Scientist: The target is a PA2169 family four-helix-bundle protein from Acidimicrobiia, possibly one domain of it: MSTDEAVTKDLLQTLEDGREGYAKGAEKLGELDQPALVTTFNEMSAQRQTFADELQGMANAYGDDPDRSGSVAAALHRGWMSLTDALTKDTPEAVLEAARQGDDHAVTEYEKALDNDDVSADLRAVVERQLAGIRAARDTVAALASSTD

The starting design is a 91-residue minibinder: SESDEEDVDENGDLTEAAERRLRDEFKRRLRRVLKEHYPDGVAEMSEKELDDEIEDYASSAISLGKKNIKQGLSVKKFEEALNAFIEAVVQ

A model of the two together, with the target as the first chain:
């Protein structure tokens, strides 16, 4: 498996986790009567889907296997969801903090991908652009989490 | 030493001692279940990567718990939520 193929598969998992997390967060925020946050979360979910589509287009050239990377990441995401579900009430603060944690994780995974010197110039350019978008999303969510306090 | 008495201070905030205890216990338990139940995934990570992930989730869980405790959640219920995290990881 090439470096580009391995990195792409790891990032695809990260992006799918983000897309799902934001979509589920938007559903909870709707139940919490937070329409402005619902709009923001749906936009963030759509961004993750767009980024995943871009990387999936590159991955189709590799001859895909099922994505097995990130079993630890999937387990941690499931744990986080169960923690938030177990609390006595859902709050906008809890949903925003879950999103902030997911974005911090995504930034870390993208930074690790860029630290790999064997990543091709074409993939590196895509990852750098996507990382800038993910950082902007993280900063937006962090600001919203602070103001909801 | 004597932790039973003061998990919440006079302002309704989680004490520093309780926070440290809950964070450290959660991190220890999480590391253990990840290594036990996802050995292949853990083997693909450096020790630093694993530690950073565990710390990130612990910090976020503690931050969320502190906010909920300030709003009336009991420390016991927060401990139950931390347990739910660990249980879901082993699923």
């Amino acid at each position: 498996m090439s470096t580009d193929e391995a990195v792409t598969k790891d990032l695809l998992q990260t992006l799918e986790d983000g897309r799902e997390g934001y979509a589920k967060g938007a559903e909870k925020l709707g139940e919490l009567d937070q329409p402005a946050l619902v709009t923001t979360f749906n936009e963030m979910s759509a961004q993750r889907q767009t980024f995943a589509d871009e990387l999936q287009g590159m991955a189709n050239a590799y001859g895909d296997d099922p994505d097995r990377s990130g079993s630890v990441a999937a387990a941690l995401h499931r744990g986080w969801m169960s923690l938030t579900d177990a609390l006595t009430k859902d709050t906008p603060e809890a949903v925003l903090e879950a999103a902030r944690q997911g974005d911090d994780h995504a930034v870390t995974e993208y930074e690790k991908a860029l630290d790999n010197d064997d990543v091709s110039a074409d993939l590196r350019a895509v990852v750098e652009r996507q990382l800038a978008g993910i950082r902007a999303a993280r900063d937006t969510v962090a600001a919203l989490a602070s103001s909801t306090d | 030493s004597e932790s039973d008495e003061e998990d919440v201070d006079e302002n309704g905030d989680l004490t520093e001692a309780a926070e440290r205890r809950l964070r450290d216990e959660f991190k220890r338990r999480l590391r253990r279940v990840l290594k036990e139940h996802y050995p292949d995934g853990v083997a693909e990570m450096s020790e630093k990567e694993l530690d950073d992930e565990i710390e990130d989730y612990a910090s976020s869980a503690i931050s969320l718990g502190k906010k909920n405790i300030k709003q009336g959640l009991s420390v016991k219920k927060f401990e139950e939520a931390l347990n739910a995290f660990i249980e879901a990881v082993v699923q």

How does it sit?

Colleague: Every structure and binding effect here is computed, not measured. The binder lies against a largely hydrophobic helical surface. Its Leu30, Leu34 and Met45 cover the target's Val72 and Leu76, while its Tyr57, Leu64 and Phe85 surround the target's Trp80. Each candidate alters the parent sequence, meaning the best binder so far.

Scientist: Take S60G with L73M. Binder Ser60 touches target Trp80 and hydrogen-bonds to Gln101, while binder Leu73 grazes target Leu87. Are these swaps likely to harm binding?

Colleague: No, likely neutral, so the parent sequence stays. Gly60 gives up the hydrogen bond, while Met73 settles against Leu87 and binder Ala61 meets target Leu83. These changes may cancel.

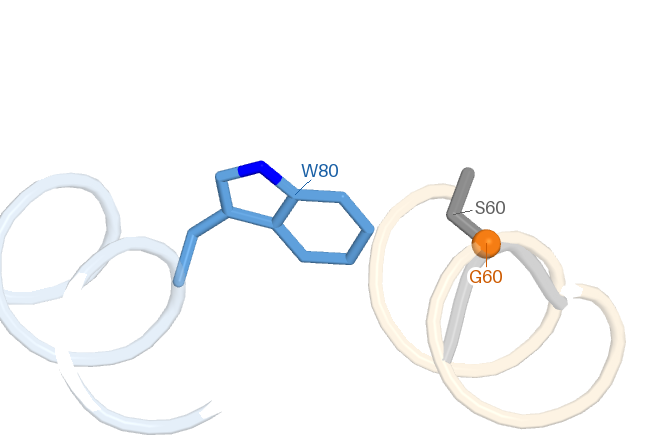
S60G beside target Trp80, with the old side chain gray, the new one orange and target residues blue. Only one of the repeated predictions is pictured each time, with dashes for its possible hydrogen bonds; some don't hold up in repeat predictions, and the text doesn't count them.

Scientist: Do L30I and A84N raise, lower or preserve binding? Leu30 rests on target Leu76, and Ala84 on target Ser82.

Colleague: They're predicted to preserve it. Ile30 draws back from Leu76, but backbone hydrogen bonds appear between Asn84 and Ser82 and between binder Val89 and target Arg78, perhaps compensating.

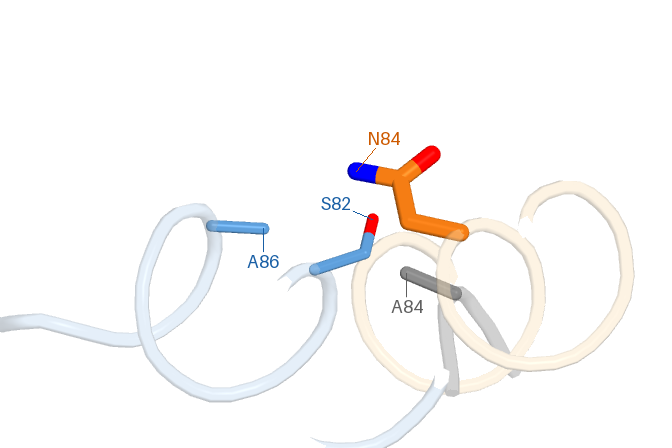
A84N near target Ser82 and Ala86.

Scientist: What's the likely effect of E53H with S60N? Glu53 skims target Leu76, and Ser60 has its Gln101 hydrogen bond.

Colleague: Likely no real change. His53 leans on Leu76, and Asn60 keeps target Trp80 but loses Gln101. That hydrogen bond looks dispensable.

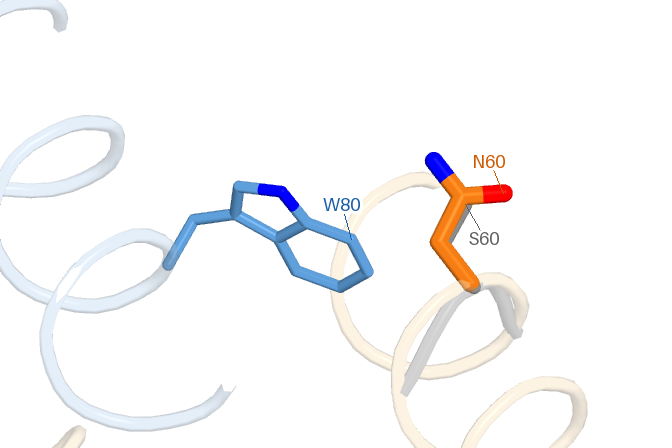
S60N beside target Trp80.

Scientist: Tyr38 lies on target Ala75 and hydrogen-bonds to Arg78, while Asp56 has no lasting contact. What do Y38H and D56N do to engagement?

Colleague: Probably nothing. His38 still covers Ala75 without the Arg78 bond, and Asn56 makes no stable contact. A smaller ring may suffice at 38.

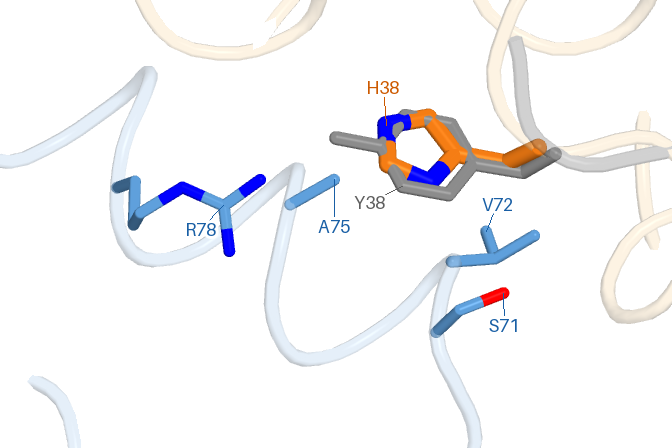
Y38H among target Ser71, Val72, Ala75 and Arg78.

Scientist: Up, down or flat after D56N alone, at that unengaged aspartate?

Colleague: Flat, as predicted. Asparagine doesn't engage either, so removing the charge seems insufficient to matter.

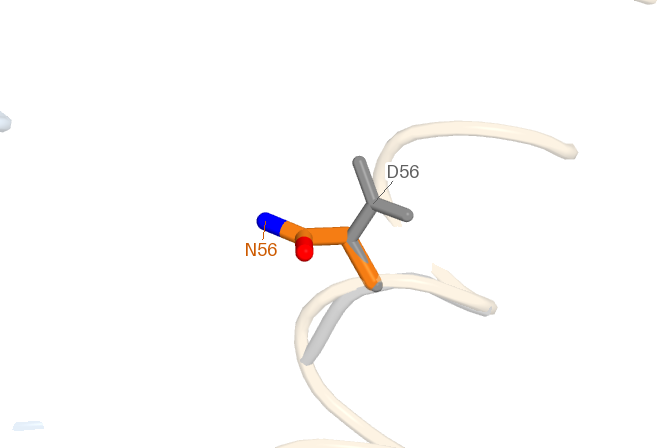
D56N, with no target residue close enough to draw.

Scientist: Ser63 also has no steady partner. Is S63G likely to be harmful?

Colleague: No, likely neutral. Gly63 stays clear of the target, and binder Ala84 slips off target Ser82 at no apparent cost.

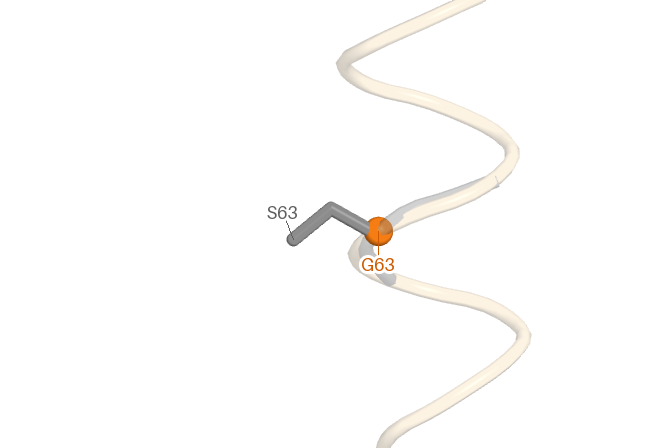
S63G, with no target residue near enough to show.

Scientist: Do D56S and N68L raise, lower or preserve binding? Asp56 is unengaged, and Asn68 only brushes target Leu87 and Thr91.

Colleague: They raise predicted binding, and this candidate becomes the parent sequence. Ser56 hydrogen-bonds to target His105, and Leu68 nestles against target Leu87 and Ala94, a nonpolar patch that should suit leucine better than an amide. Binder Leu64 shifts from target Trp80 toward Ala98, and binder Lys67 comes near target Arg100. The swaps arrive together, so neither gets sole credit.

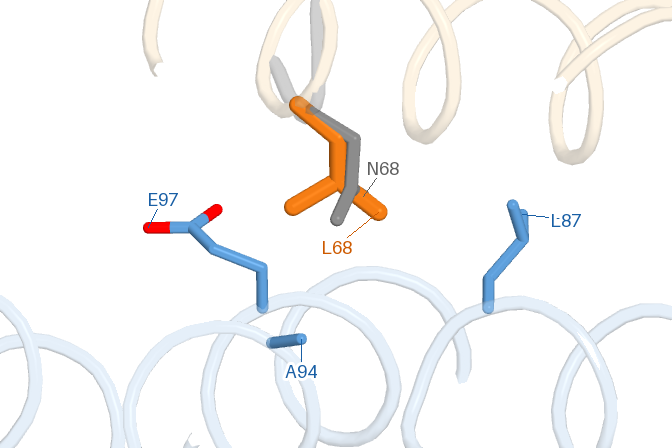
N68L beside target Leu87, Ala94 and Glu97.

Scientist: What's the likely effect of L82I? Leu82 just reaches target Leu83.

Colleague: Likely no real change. Isoleucine's contact is equally faint, so its branching probably matters little.

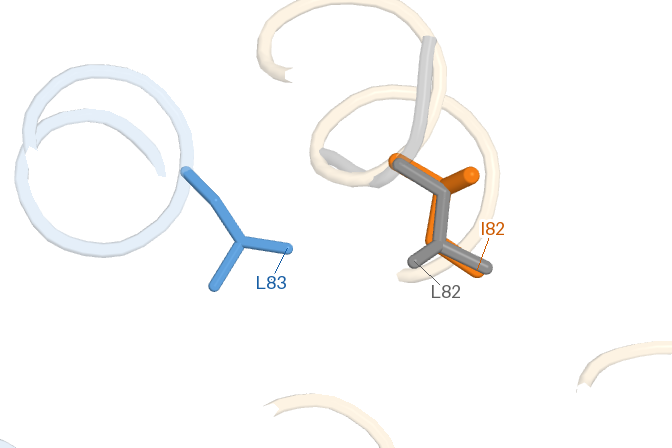
L82I near target Leu83.

Scientist: What do you predict for K48E with L68A? Lys48 has no regular partner, and Leu68 covers target Leu87 and Ala94.

Colleague: Probably weaker engagement, so neither is kept. Glu48 stays unengaged, Ala68 loses both contacts, and binder Leu73 also comes off Leu87. Alanine is presumably too short for this patch, though the charge reversal could contribute.

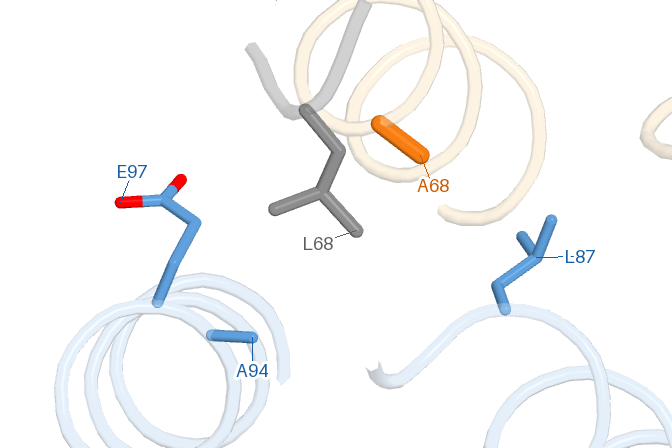
L68A facing target Leu87, Ala94 and Glu97.

Scientist: Up, down or flat after G41A and L68I? Gly41 grazes target Ser71 and Val72, and Leu68 sits as before.

Colleague: Down, in the predictions. Ala41 makes only glancing contacts. Ile68 holds target Ala94, but both it and binder Leu73 lose Leu87. Branching near the backbone may deny isoleucine the reach of leucine, although G41A could share the blame.

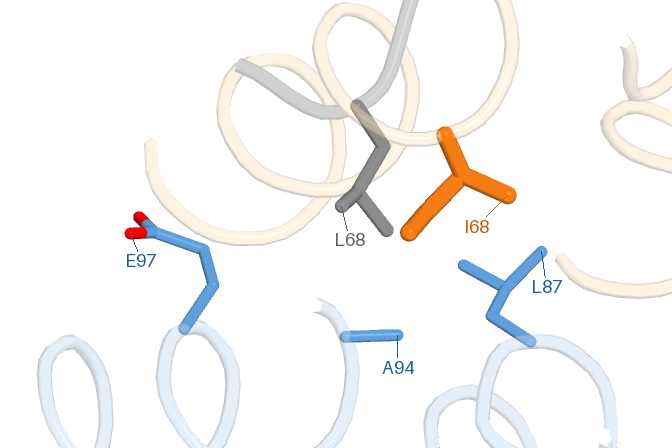
L68I facing target Leu87, Ala94 and Glu97.

Scientist: Leu64 sits against target Leu87, Glu97 and Ala98. Is L64Y likely to be harmful?

Colleague: Yes, likely harmful. Tyr64 extends to target Leu83, Thr84 and Gln101 and hydrogen-bonds to Thr88, yet binder Leu68 loses target Ala94. The bulky ring may displace its neighbor, so added contacts needn't mean a better fit.

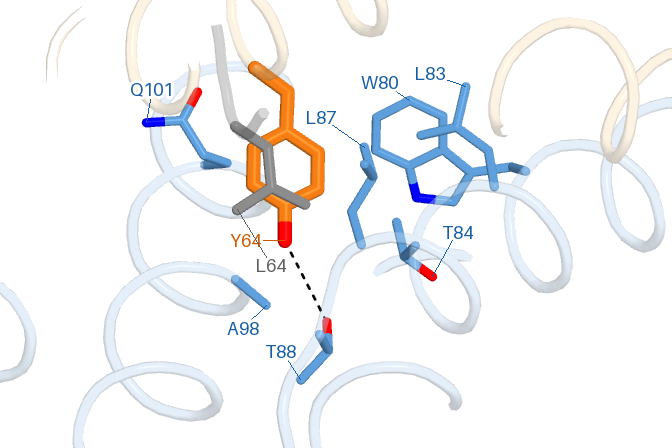
L64Y among target Trp80, Leu83, Thr84, Leu87, Thr88, Ala98 and Gln101.

Scientist: Lys67 forms a salt bridge with target Glu97 and lies near Arg100. Does K67F raise, lower or preserve binding?

Colleague: It's predicted to raise it, and joins D56S and N68L in the parent sequence. Phe67 lies across target Glu93 and Glu97. Covering their carbon stems and removing the repulsion from Arg100 plausibly outweighs an exposed salt bridge.

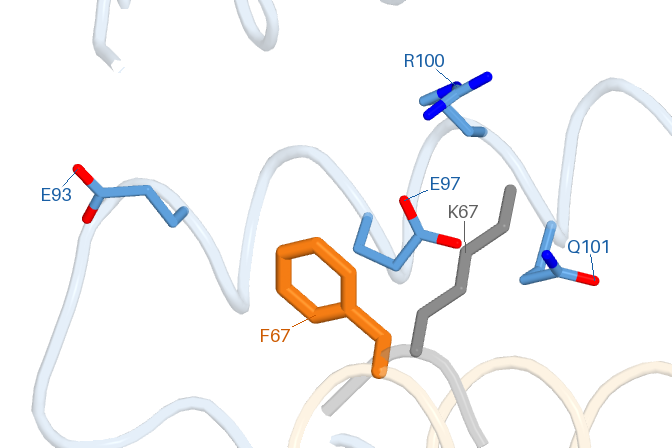
K67F near target Glu93, Glu97, Arg100 and Gln101.

Scientist: What's the likely effect of Y57I? Tyr57 spans target Leu76, Trp80 and His105.

Colleague: Likely no real change. Ile57 retains only Trp80, which may be the contact that counts.

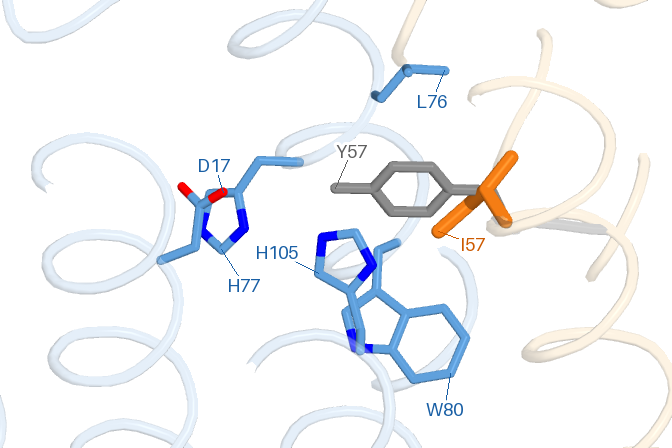
Y57I with target Asp17, Leu76, His77, Trp80 and His105.

Scientist: Ala84 now makes a backbone hydrogen bond with target Ser82. What does A84K do to engagement?

Colleague: Probably nothing. Lys84 keeps the bond and adds contact with target Ala86. A backbone interaction can accommodate varied side chains, which may explain the tolerance here.

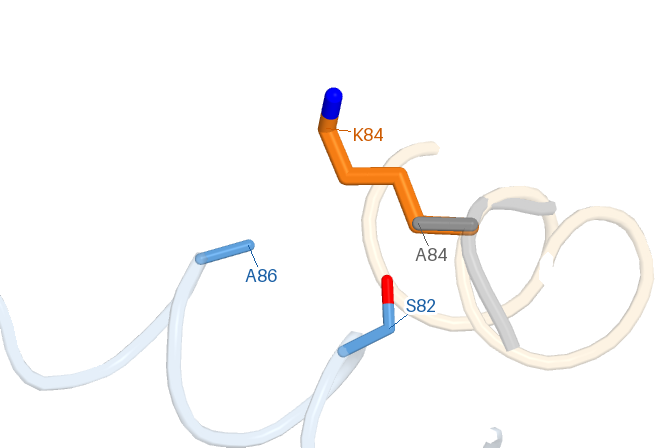
A84K near target Ser82 and Ala86.

Scientist: Up, down or flat after L64Y with L82E? Leu64 contacts target Leu87, Glu97 and Ala98, and Leu82 skims target Leu83.

Colleague: The prediction is down. Glu82 remains peripheral. Tyr64 spreads toward target Trp80 and hydrogen-bonds to the backbone of Ala94, but binder Leu68 again loses Ala94. Since L64Y alone is also unfavorable, it is the likelier cause.

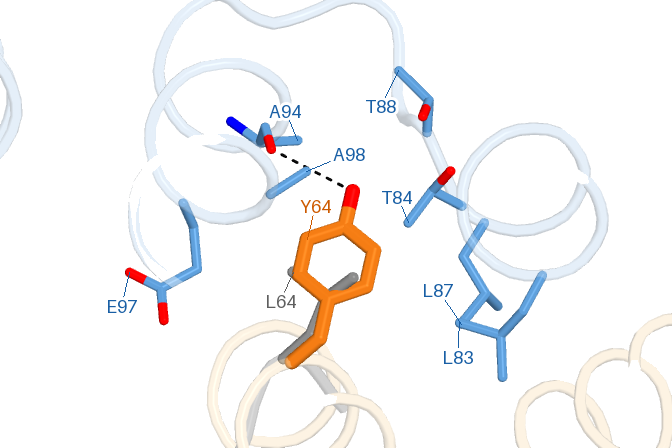
L64Y among target Leu83, Thr84, Leu87, Thr88, Ala94, Glu97 and Ala98.

Scientist: Is E2L likely to be harmful? Glu2 has no lasting target contact.

Colleague: No, likely neutral. Leucine finds none either, as might be expected on a terminal loop away from the interface.

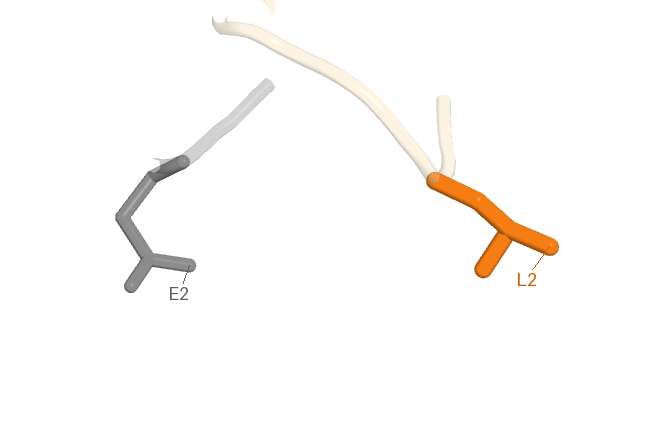
E2L, with no target residue within drawing range.

Scientist: Ala88 rests on target Arg78, with a backbone hydrogen bond. Does A88Q raise, lower or preserve binding?

Colleague: It's expected to preserve it. Gln88 touches target Arg78, Gly79 and Ser82 but loses the bond, possibly an even trade.

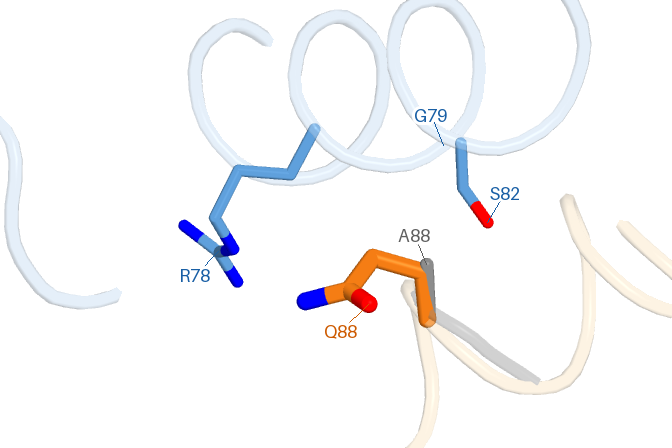
A88Q beside target Arg78, Gly79 and Ser82.

Scientist: In this parent sequence, Ser63 touches target Gln101. What's the likely effect of S63G now?

Colleague: Likely no real change. Gly63 only brushes target Glu97 and Gln101, suggesting the serine contributes little.

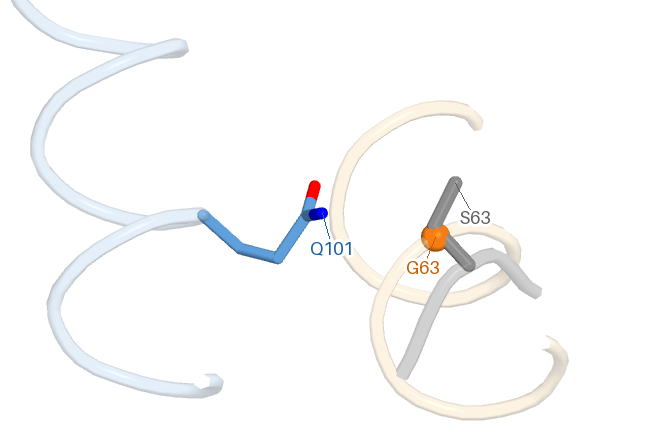
S63G near target Gln101.

Scientist: Which design comes out best?

Colleague: The one carrying D56S, K67F and N68L, with a confidently modelled interface and predicted binding far better than the start's: SESDEEDVDENGDLTEAAERRLRDEFKRRLRRVLKEHYPDGVAEMSEKELDDEIESYASSAISLGKFLIKQGLSVKKFEEALNAFIEAVVQ

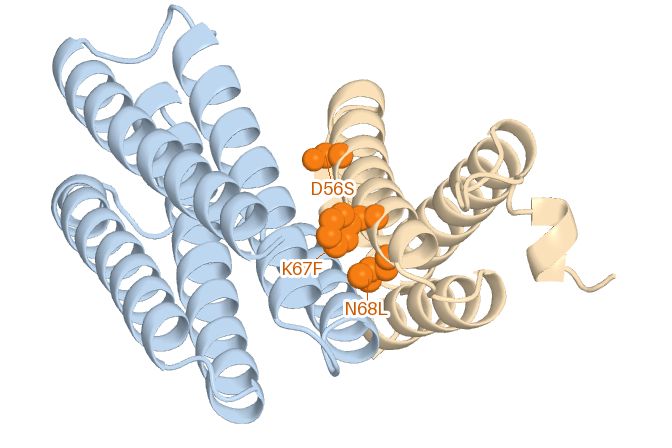
The final complex, with the target pale blue, the binder pale orange and side chains that differ from the start as orange spheres.

Scientist: So what does this target want from a binder?

Colleague: The predictions favor hydrophobic side chains that fit together around the target's Leu87, Ala94 and Ala98. That means leucine at binder positions 64 and 68, with phenylalanine at 67 over target Glu93 and Glu97. Serine at 56 offers a hydrogen bond to target His105, though its own contribution is unresolved.

The binder's Leu30, Leu34, Tyr38, Met45, Tyr57, Phe85 and Val89 cover the stretch from target Val72 to Leu83. Positions 30, 38 and 57 tolerate other nonpolar or ring-shaped side chains, while the rest are untested. Binder positions 60, 63, 84 and 88 appear permissive.

The predictions argue against tyrosine at 64, against lysine at 67 beside target Arg100 and, less certainly, against alanine or isoleucine at 68. Above all, they favor keeping the binder's Leu68 seated on the target's Leu87 and Ala94.